Researcher: The target is a bacterial alkylhydroperoxidase, with this sequence: MCFRPRLLLATLFSLVSLTASAAGQLENDSQGIAVPFSWIRVVPYEASQGELRRLYDIVGGASGNIDNVVKVHSLRPHTLEGHYTLYRAVLHDPANQLPAWFLEALGVYTSLLNHGHYSVAHHALGFRHALNQNERADTILEALESDQPDSAFAGKELALLRYARQLTLTPGHIEKGDVERLRSAGATDGEILEVNQVVAYFNYANRVLNGLGVTTEGDVLGTSPRTR

The starting binder is a nanobody, numbered sequentially along its chain: QVQLVESGGGLVQAGGSLRLSCAASGSLSNMRRLGWYRQAPGKQRELVAVILPKNFIKYADSVEGRSTISSDNAKNTVYLQLSSLKPEDTAVYYCNARGRPEGGQVFGPDYWGQGTQVTVSS

Structure prediction before any mutation:
């Protein structure tokens, strides 16, 4: 049934109230445009209204910068909110015990294993910024891209990166002993959870990005806001 | 801006050996990665051997124990020694070098040679 009922089945009375709720979702669909950075249509900021506009304003903050990974959710703003909330919690919350540069390194490694070029472009720059040691950053990035984390890491960090690989490539084969080895390498249960959540998040994000053909065209790379 | 030229390919009997060479037009001493890759017809390019920073060396499982990668910085040359060759080693072999990242890039530029054919007869 098309919207020609507004010609007429508008006689269906309290449809205004019900259609306003449904019209929010349908309005997003009708406002979507074809863009070069996504295989599906997106609602640009300038056309955004209601819940989508509110979420865009939250994400953009003072800068107004809204990355394509956010825009690709625009036809369903409730999925944008869920993604952004999880992203902030797992990667940028000040309550995390693992250092920000290492959480970014886990995200880069997971994304390299996923062939998630979008996430690599953004988070490798976030990794470089958080580490702030150019030579070490270069060494780590080459190690991770070559799938040889032992060329740059040892001990706890190497064990956590190997767990990240296993969780990414063969999640159904994780066993209790795999987690016990992380403890033996010096990771706390809280740190293990932080790694588990970052890796799971990037596996989700890379499926969103790769599955919808999202590119970095128009993005300002490596801008990851940290709220304190 | 670095050119790479492979040599030493050819036809060899199974069980034989080859030494591939990759001559660079510039210094290899500052490269972040030096490697050999191969591509069989209809297949994707795959790693054979790589030298990573701090002289960390990795071989693909399929050639481990029968290959050696090395570099000679004085000659700006990377070598790949293959032994106990099998018909499944038949491929075009490519040399790779990666420079340092510049201008906010995540990785430095990749330089590739034109490839050299290795054919292993049964």
């Amino acid at each position: 049934m098309c919207f020609r009922p507004r010609l007429l089945l508008a006689t269906l009375f309290s449809l205004v109230s019900l259609t306003a709720s449904a019209a929010g979702q349908l309005e997003n669909d009708s406002q979507g445009i074809a863009v070069p950075f996504s295989w599906i249509r997106v609602v640009p900021y300038e056309a955004s209204q209601g819940e989508l506009r509110r979420l865009y304003d939250i994400v953009g903050g003072a800068s107004g910068n809204i990355d394509n990974v956010v825009k690709v959710h625009s036809l369903r703003p409730h999925t944008l909110e869920g993604h952004y909330t999880l992203y902030r919690a797992v990667l940028h919350d000040p309550a995390n015990q693992l250092p920000a540069w290492f959480l970014e390194a886990l995200g880069v490694y997971t994304s390299l294993l996923n062939h998630g070029h979008y996430s690599v472009a953004h988070h490798a720059l976030g990794f470089r910024h958080a580490l702030n040691q150019n030579e070490r950053a270069d060494t780590i990035l080459e190690a991770l891209e070559s799938d040889q984390p032992d060329s740059a890491f040892a001990g706890k960090e190497l064990a956590l990166l190997r767990y990240a690989r296993q969780l990414t490539l063969t999640p159904g084969h994780i066993e209790k002993g795999d987690v016990e080895r992380l403890r033996s390498a010096g990771a706390t249960d809280g740190e293990i959870l932080e790694v588990n959540q970052v890796v799971a998040y990037f596996n989700y994000a890379n499926r969103v990005l790769n599955g919808l053909g999202v590119t970095t065209e128009g993005d300002v790379l490596g801008t990851s806001p940290r709220t304190r | 801006q670095v050119q790479l030229v492979e040599s030493g390919g050819g036809l060899v009997q199974a069980g034989g050996s080859l030494r591939l060479s990759c001559a660079a037009s510039g210094s290899l001493s500052n490269m972040r990665r030096l490697g050999w890759y191969r591509q069989a017809p209809g297949k994707q390019r795959e790693l054979v051997a790589v030298i990573l920073p701090k002289n960390f060396i990795k071989y693909a499982d399929s050639v481990e124990g029968r290959s050696t990668i090395s570099s000679d910085n004085a000659k700006n040359t990377v070598y790949l020694q293959l032994s106990s060759l099998k018909p499944e080693d038949t491929a075009v072999y490519y040399c790779n070098a990666r420079g340092r990242p510049e201008g906010g890039q995540v990785f430095g530029p990749d330089y590739w040679g034109q490839g050299t054919q290795v054919t292993v007869s049964s």

Where do they meet?

Modeller: On a largely helical, acidic patch of the target. The binder's R32 and R100 form salt bridges with target E135, R33 with E145, and R98 with E142 and E145. Binder L52, P53 and F56 in CDR2 cover the stretch from T139 to S151, while V106 and F107 in CDR3 rest against target A124 and L141 respectively. All structures and outcomes here are computed, so better and worse reflect predictions rather than measured affinities.

Researcher: What does the substitution G104->Y do in the binder's CDR3?

Modeller: It is predicted to boost binding. The glycine only grazes target L125, whereas the tyrosine lies against G222, near the target's C-terminus. The ring probably adds contact surface that glycine cannot offer. This candidate becomes the parent sequence, the design on which further substitutions are made.

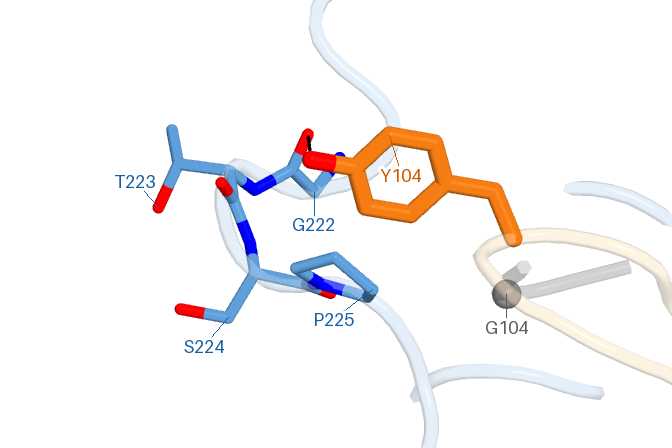
G104->Y near target G222 to P225, with the old side chain in gray, the new one in orange and target residues in blue. Each close-up shows one of several predicted models, with close polar atoms joined by dashes; the text goes by what most predictions agree on, which may be fewer bonds.

Researcher: How about R32->L and R33->P in CDR1, with L52->G in CDR2?

Modeller: Together they are predicted to diminish binding sharply, and no reliable pose emerges. The arginines' salt bridges to target E135 and E145 become impossible, and glycine has no side chain to replace the leucine against S146 and Q148. Any of these losses could be responsible.

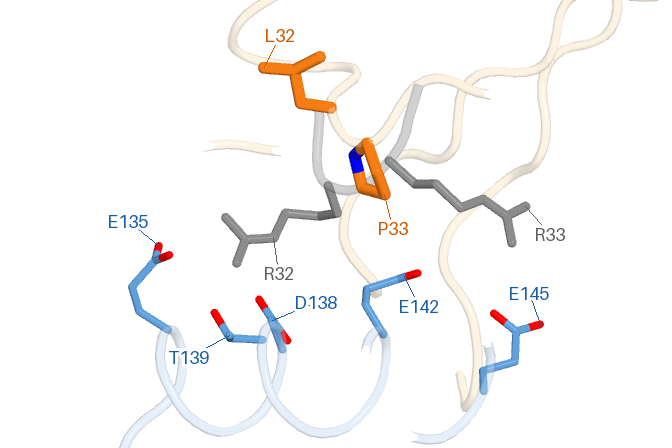
R33->P and R32->L, overlaid on the parent's pose, near target E135, E142 and E145.

Researcher: And P53->L, in CDR2?

Modeller: Predicted binding diminishes. Proline sits against target T139 and E142, but leucine keeps only T139. Binder R32 and R100 also lose their salt bridges to E135, and P101 leaves D138, although F107 gains target L112. The larger side chain seems to shift how the nanobody sits.

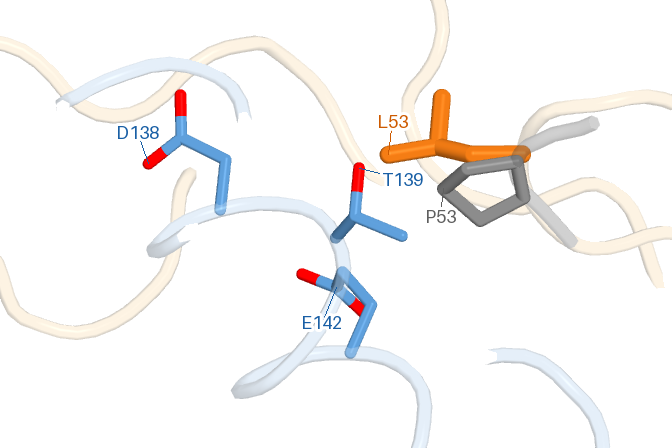
P53->L beside target D138, T139 and E142.

Researcher: What happens with R98->V, at the base of CDR3?

Modeller: The prediction is greatly diminished binding. Arginine bridges to both E142 and E145 on the target, while the short, uncharged valine hardly reaches E142. Binder P53 also loses E142, and a new contact between F107 and target V120 does not compensate. These glutamates appear to need a long, positive partner.

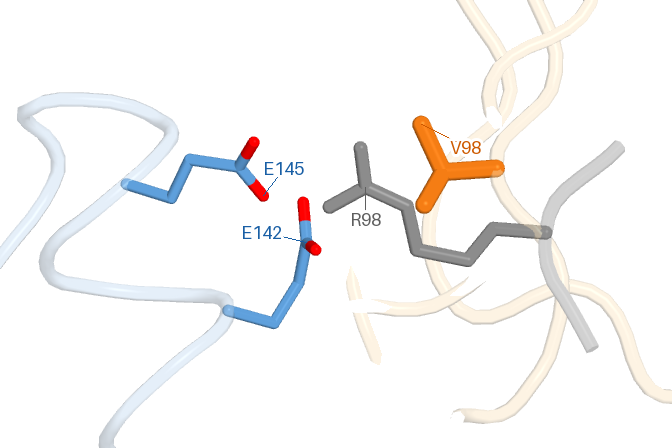
R98->V with target E142 and E145.

Researcher: Suppose R33->G, F56->P and G103->L come together, one in each CDR?

Modeller: That candidate is predicted to diminish binding severely, and it has no dependable placement. It gives up the salt bridge from R33 to target E145 and the aromatic ring lying on Q148, D150 and S151. Binder G103 has no stable contact to lose. The separate effects cannot be untangled.

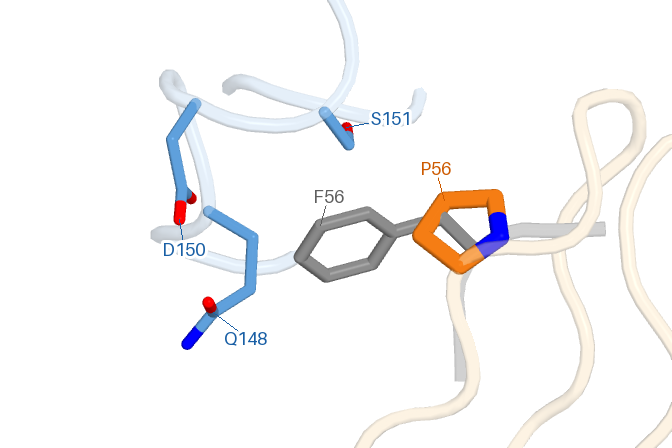
F56->P, overlaid on the parent's pose, near target Q148, D150 and S151.

Researcher: What about Q105->L in CDR3?

Modeller: It is expected to diminish binding. Glutamine and leucine both just brush target R128, and binder F107 even gains a contact with L112, so the contacts do not explain the result.

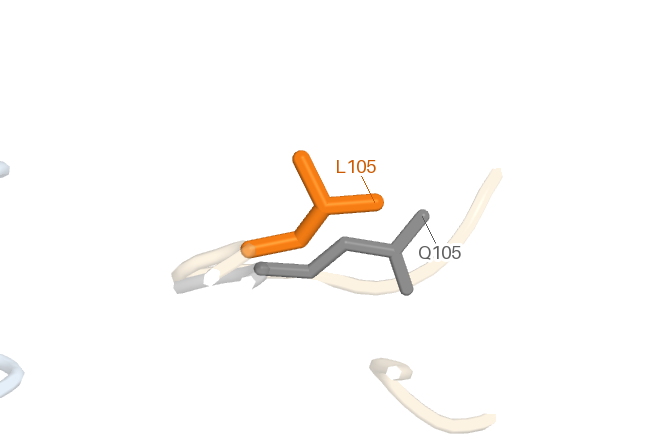
Q105->L, with no target residue near enough to be drawn.

Researcher: How does the candidate with R33->L, L52->V and F107->L fare, again spanning the three CDRs?

Modeller: Modelled binding is much diminished, with no trustworthy pose. Leucine cannot replace the charge that R33 offers target E145. The other substitutions stay hydrophobic but shrink the side chains resting on S146 and Q148, and on L141 and E145. Lost charge and lost bulk may both contribute.

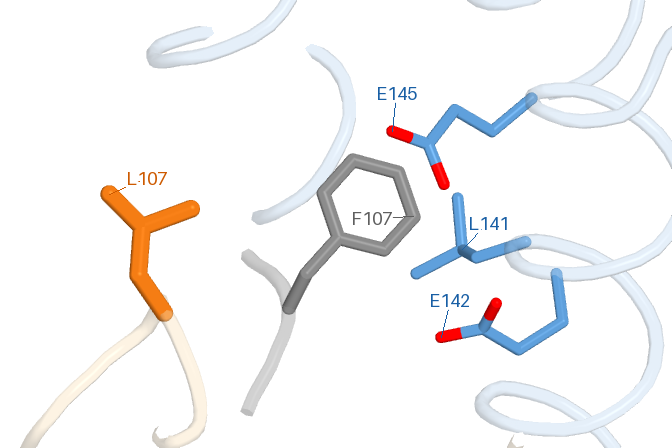
F107->L, overlaid on the parent's pose, near target L141, E142 and E145.

Researcher: And G103->W alone, in CDR3?

Modeller: This is predicted to diminish binding. Glycine makes no lasting contact, and tryptophan, for all its size, only skims target L125. The loop may lose useful flexibility while burying little in return.

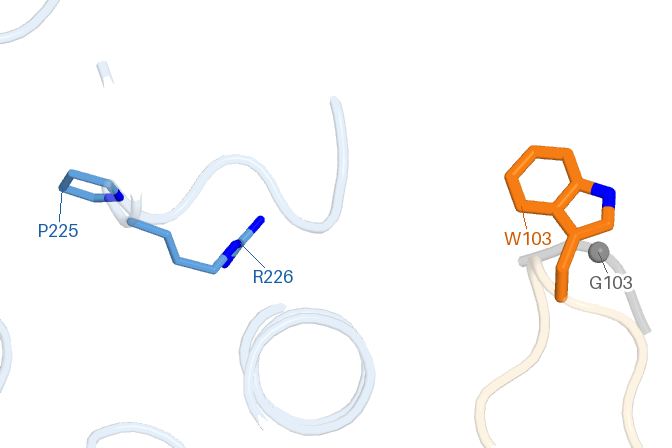
G103->W near target P225 and R226.

Researcher: What does R100->H do in the same loop?

Modeller: Binding diminishes in the prediction. The arginine's salt bridge with target E135 gives way to faint contact with E135 and D138. Histidine is shorter and mostly neutral at physiological pH, which probably makes it a poorer partner for these acids.

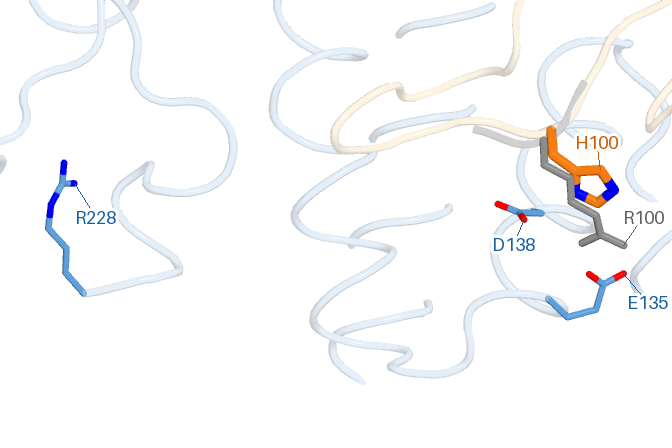
R100->H with target E135, D138 and R228.

Researcher: What about R32->K in CDR1?

Modeller: Lysine is predicted to boost binding. It keeps the arginine's salt bridge to target E135 and its contact with E142, and it also lies along D138 and pairs with its charge. The slimmer positive tip seems to fit better among these acids. K32 joins Y104 in the parent sequence.

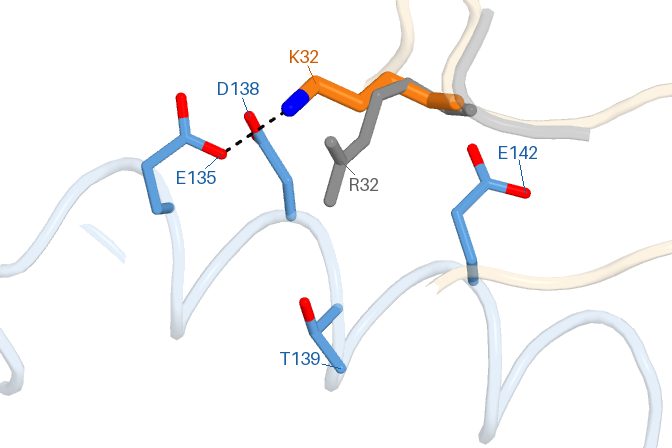
R32->K among target E135, D138, T139 and E142.

Researcher: From that parent, what follows from K32->S, L52->I and P101->F, one per CDR?

Modeller: They are predicted to diminish binding heavily, leaving the pose uncertain. Serine cannot form the lysine's salt bridges with target E135 and D138. Isoleucine reshapes the side chain against E142, S146 and Q148, and phenylalanine puts a large ring where proline meets D138. The lost charge is a plausible cause, but it is not isolated.

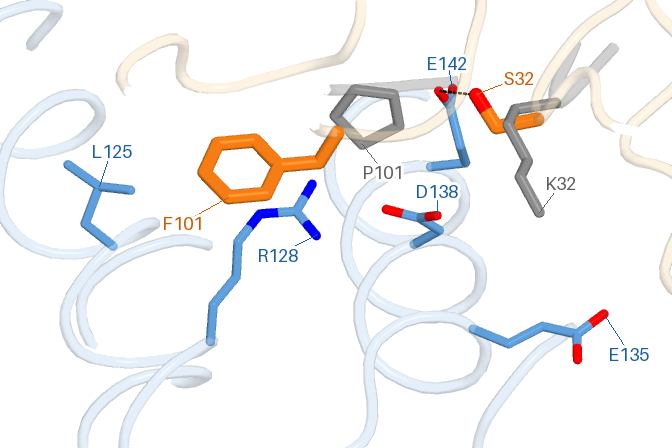
P101->F and K32->S near target L125, R128, E135, D138 and E142.

Researcher: And L52->S by itself, in CDR2?

Modeller: That single substitution is predicted to diminish binding drastically, and no convincing pose remains. Leucine lies against target E142, S146 and Q148, a surface that the small, polar serine presumably cannot cover. Even polar residues have carbon atoms that a hydrophobic side chain can pack against.

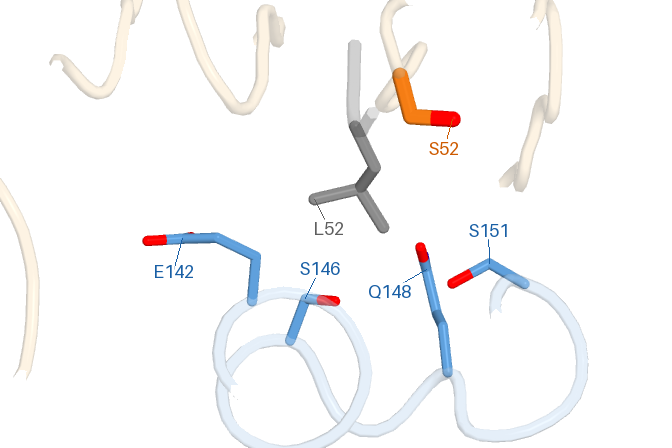
L52->S near target E142, S146, Q148 and S151.

Researcher: What if L52->F and P53->S in CDR2 accompany R98->K in CDR3?

Modeller: A steep drop in binding is predicted, again without a reliable pose. Phenylalanine may crowd the leucine's place by target S146 and Q148, and serine lacks the rigid ring that meets T139 and E142. Lysine keeps the charge but might not span E142 and E145 as arginine does. None can be singled out.

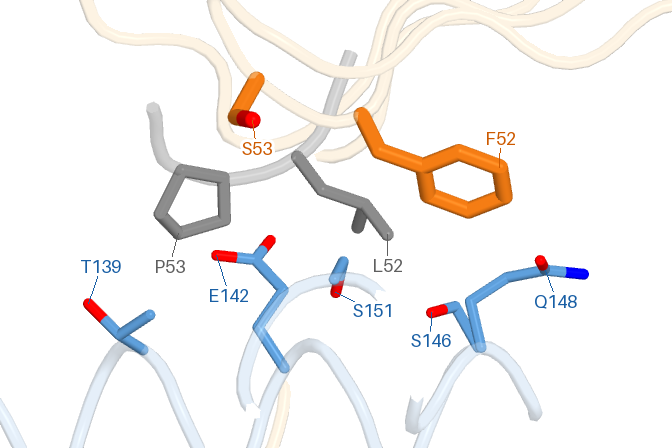
L52->F and P53->S near target T139, E142, S146 and Q148.

Researcher: How about K54->N in CDR2, with E102->R and Y104->N in CDR3?

Modeller: The combination is predicted to boost binding. Binder N104 settles against target L125, which the tyrosine only grazes in the parent. N54 lightly touches T139 and S151, where lysine has no stable contact. Neither glutamate nor arginine at 102 holds a contact, though the charge reversal may suit the acidic surface. The credit belongs to the set, and all three enter the parent sequence.

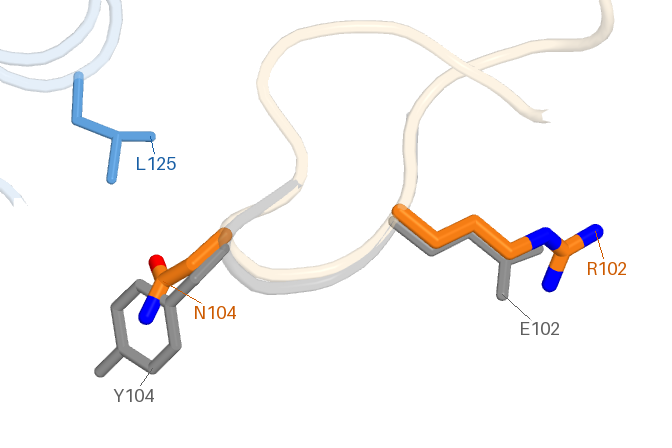
Y104->N and E102->R with target L125.

Researcher: What does P53->V do in CDR2 of this parent?

Modeller: It is expected to diminish binding greatly. Like leucine earlier, valine keeps target T139 but loses E142. Hydrophobicity alone seems insufficient here, and proline's compact shape or its restraint on the loop may be what counts.

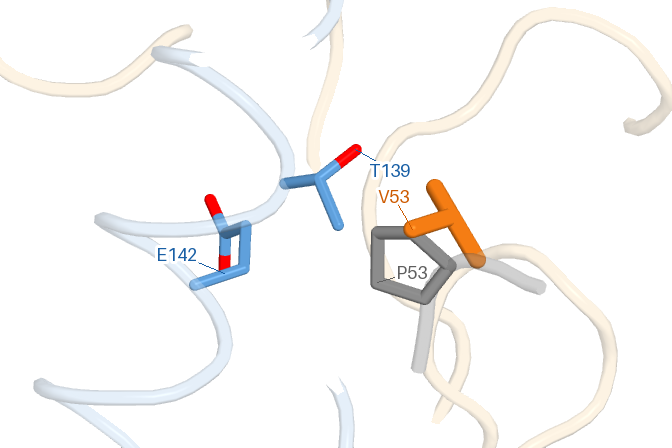
P53->V beside target T139 and E142.

Researcher: And K32->S, P53->A and P101->F, across the three CDRs?

Modeller: Predicted binding is far diminished, and the binder cannot be placed with confidence. The lysine's salt bridge to target D138 goes, as do the proline rings that meet T139, E142 and D138. This fits the earlier results at binder position 53, although the other substitutions could also account for it.

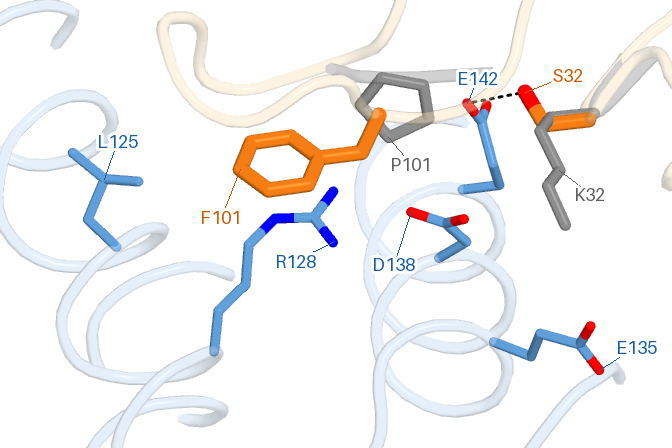
K32->S and P101->F near target L125, R128, E135, D138 and E142.

Researcher: Which design comes out best overall?

Modeller: The one carrying R32->K, K54->N, E102->R and G104->N relative to the start. It is predicted to bind far better than the starting nanobody, and its modelled interface is confident. Its sequence is: QVQLVESGGGLVQAGGSLRLSCAASGSLSNMKRLGWYRQAPGKQRELVAVILPNNFIKYADSVEGRSTISSDNAKNTVYLQLSSLKPEDTAVYYCNARGRPRGNQVFGPDYWGQGTQVTVSS

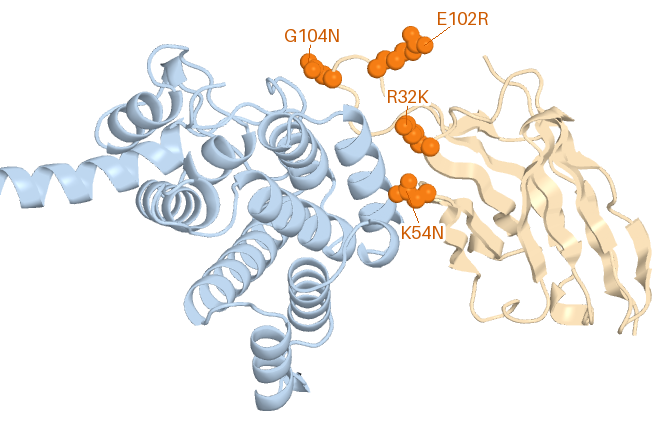
The whole final complex, with the target in pale blue, the binder in pale orange and side chains that differ from the start as orange spheres.

Researcher: So what does this target want from a binder?

Modeller: The predictions favor long, positive side chains facing its acidic helix: binder K32 at target D138, R33 at E145, and R98 across E142 and E145. Arginine is also preferred to histidine at 100, although its salt bridge is absent from the final model.

Around those charges they favor close-fitting nonpolar residues, especially binder L52 against target S146 and Q148, and P53 against T139 and E142. Binder F56 on D150 and S151, P101 on D138, and F107 on L141, E142 and E145 extend the packing, though these, like R33, change only in combinations. Binder K58 and V106 add backbone-mediated hydrogen bonds with target S146 and R128. Position 104 is more accommodating, with tyrosine and asparagine each appearing in an improved candidate.

The predictions argue against removing the positive charges, putting a small polar residue at 52, replacing the proline at 53, or adding hydrophobic side chains at 103 and 105, where they find little to touch.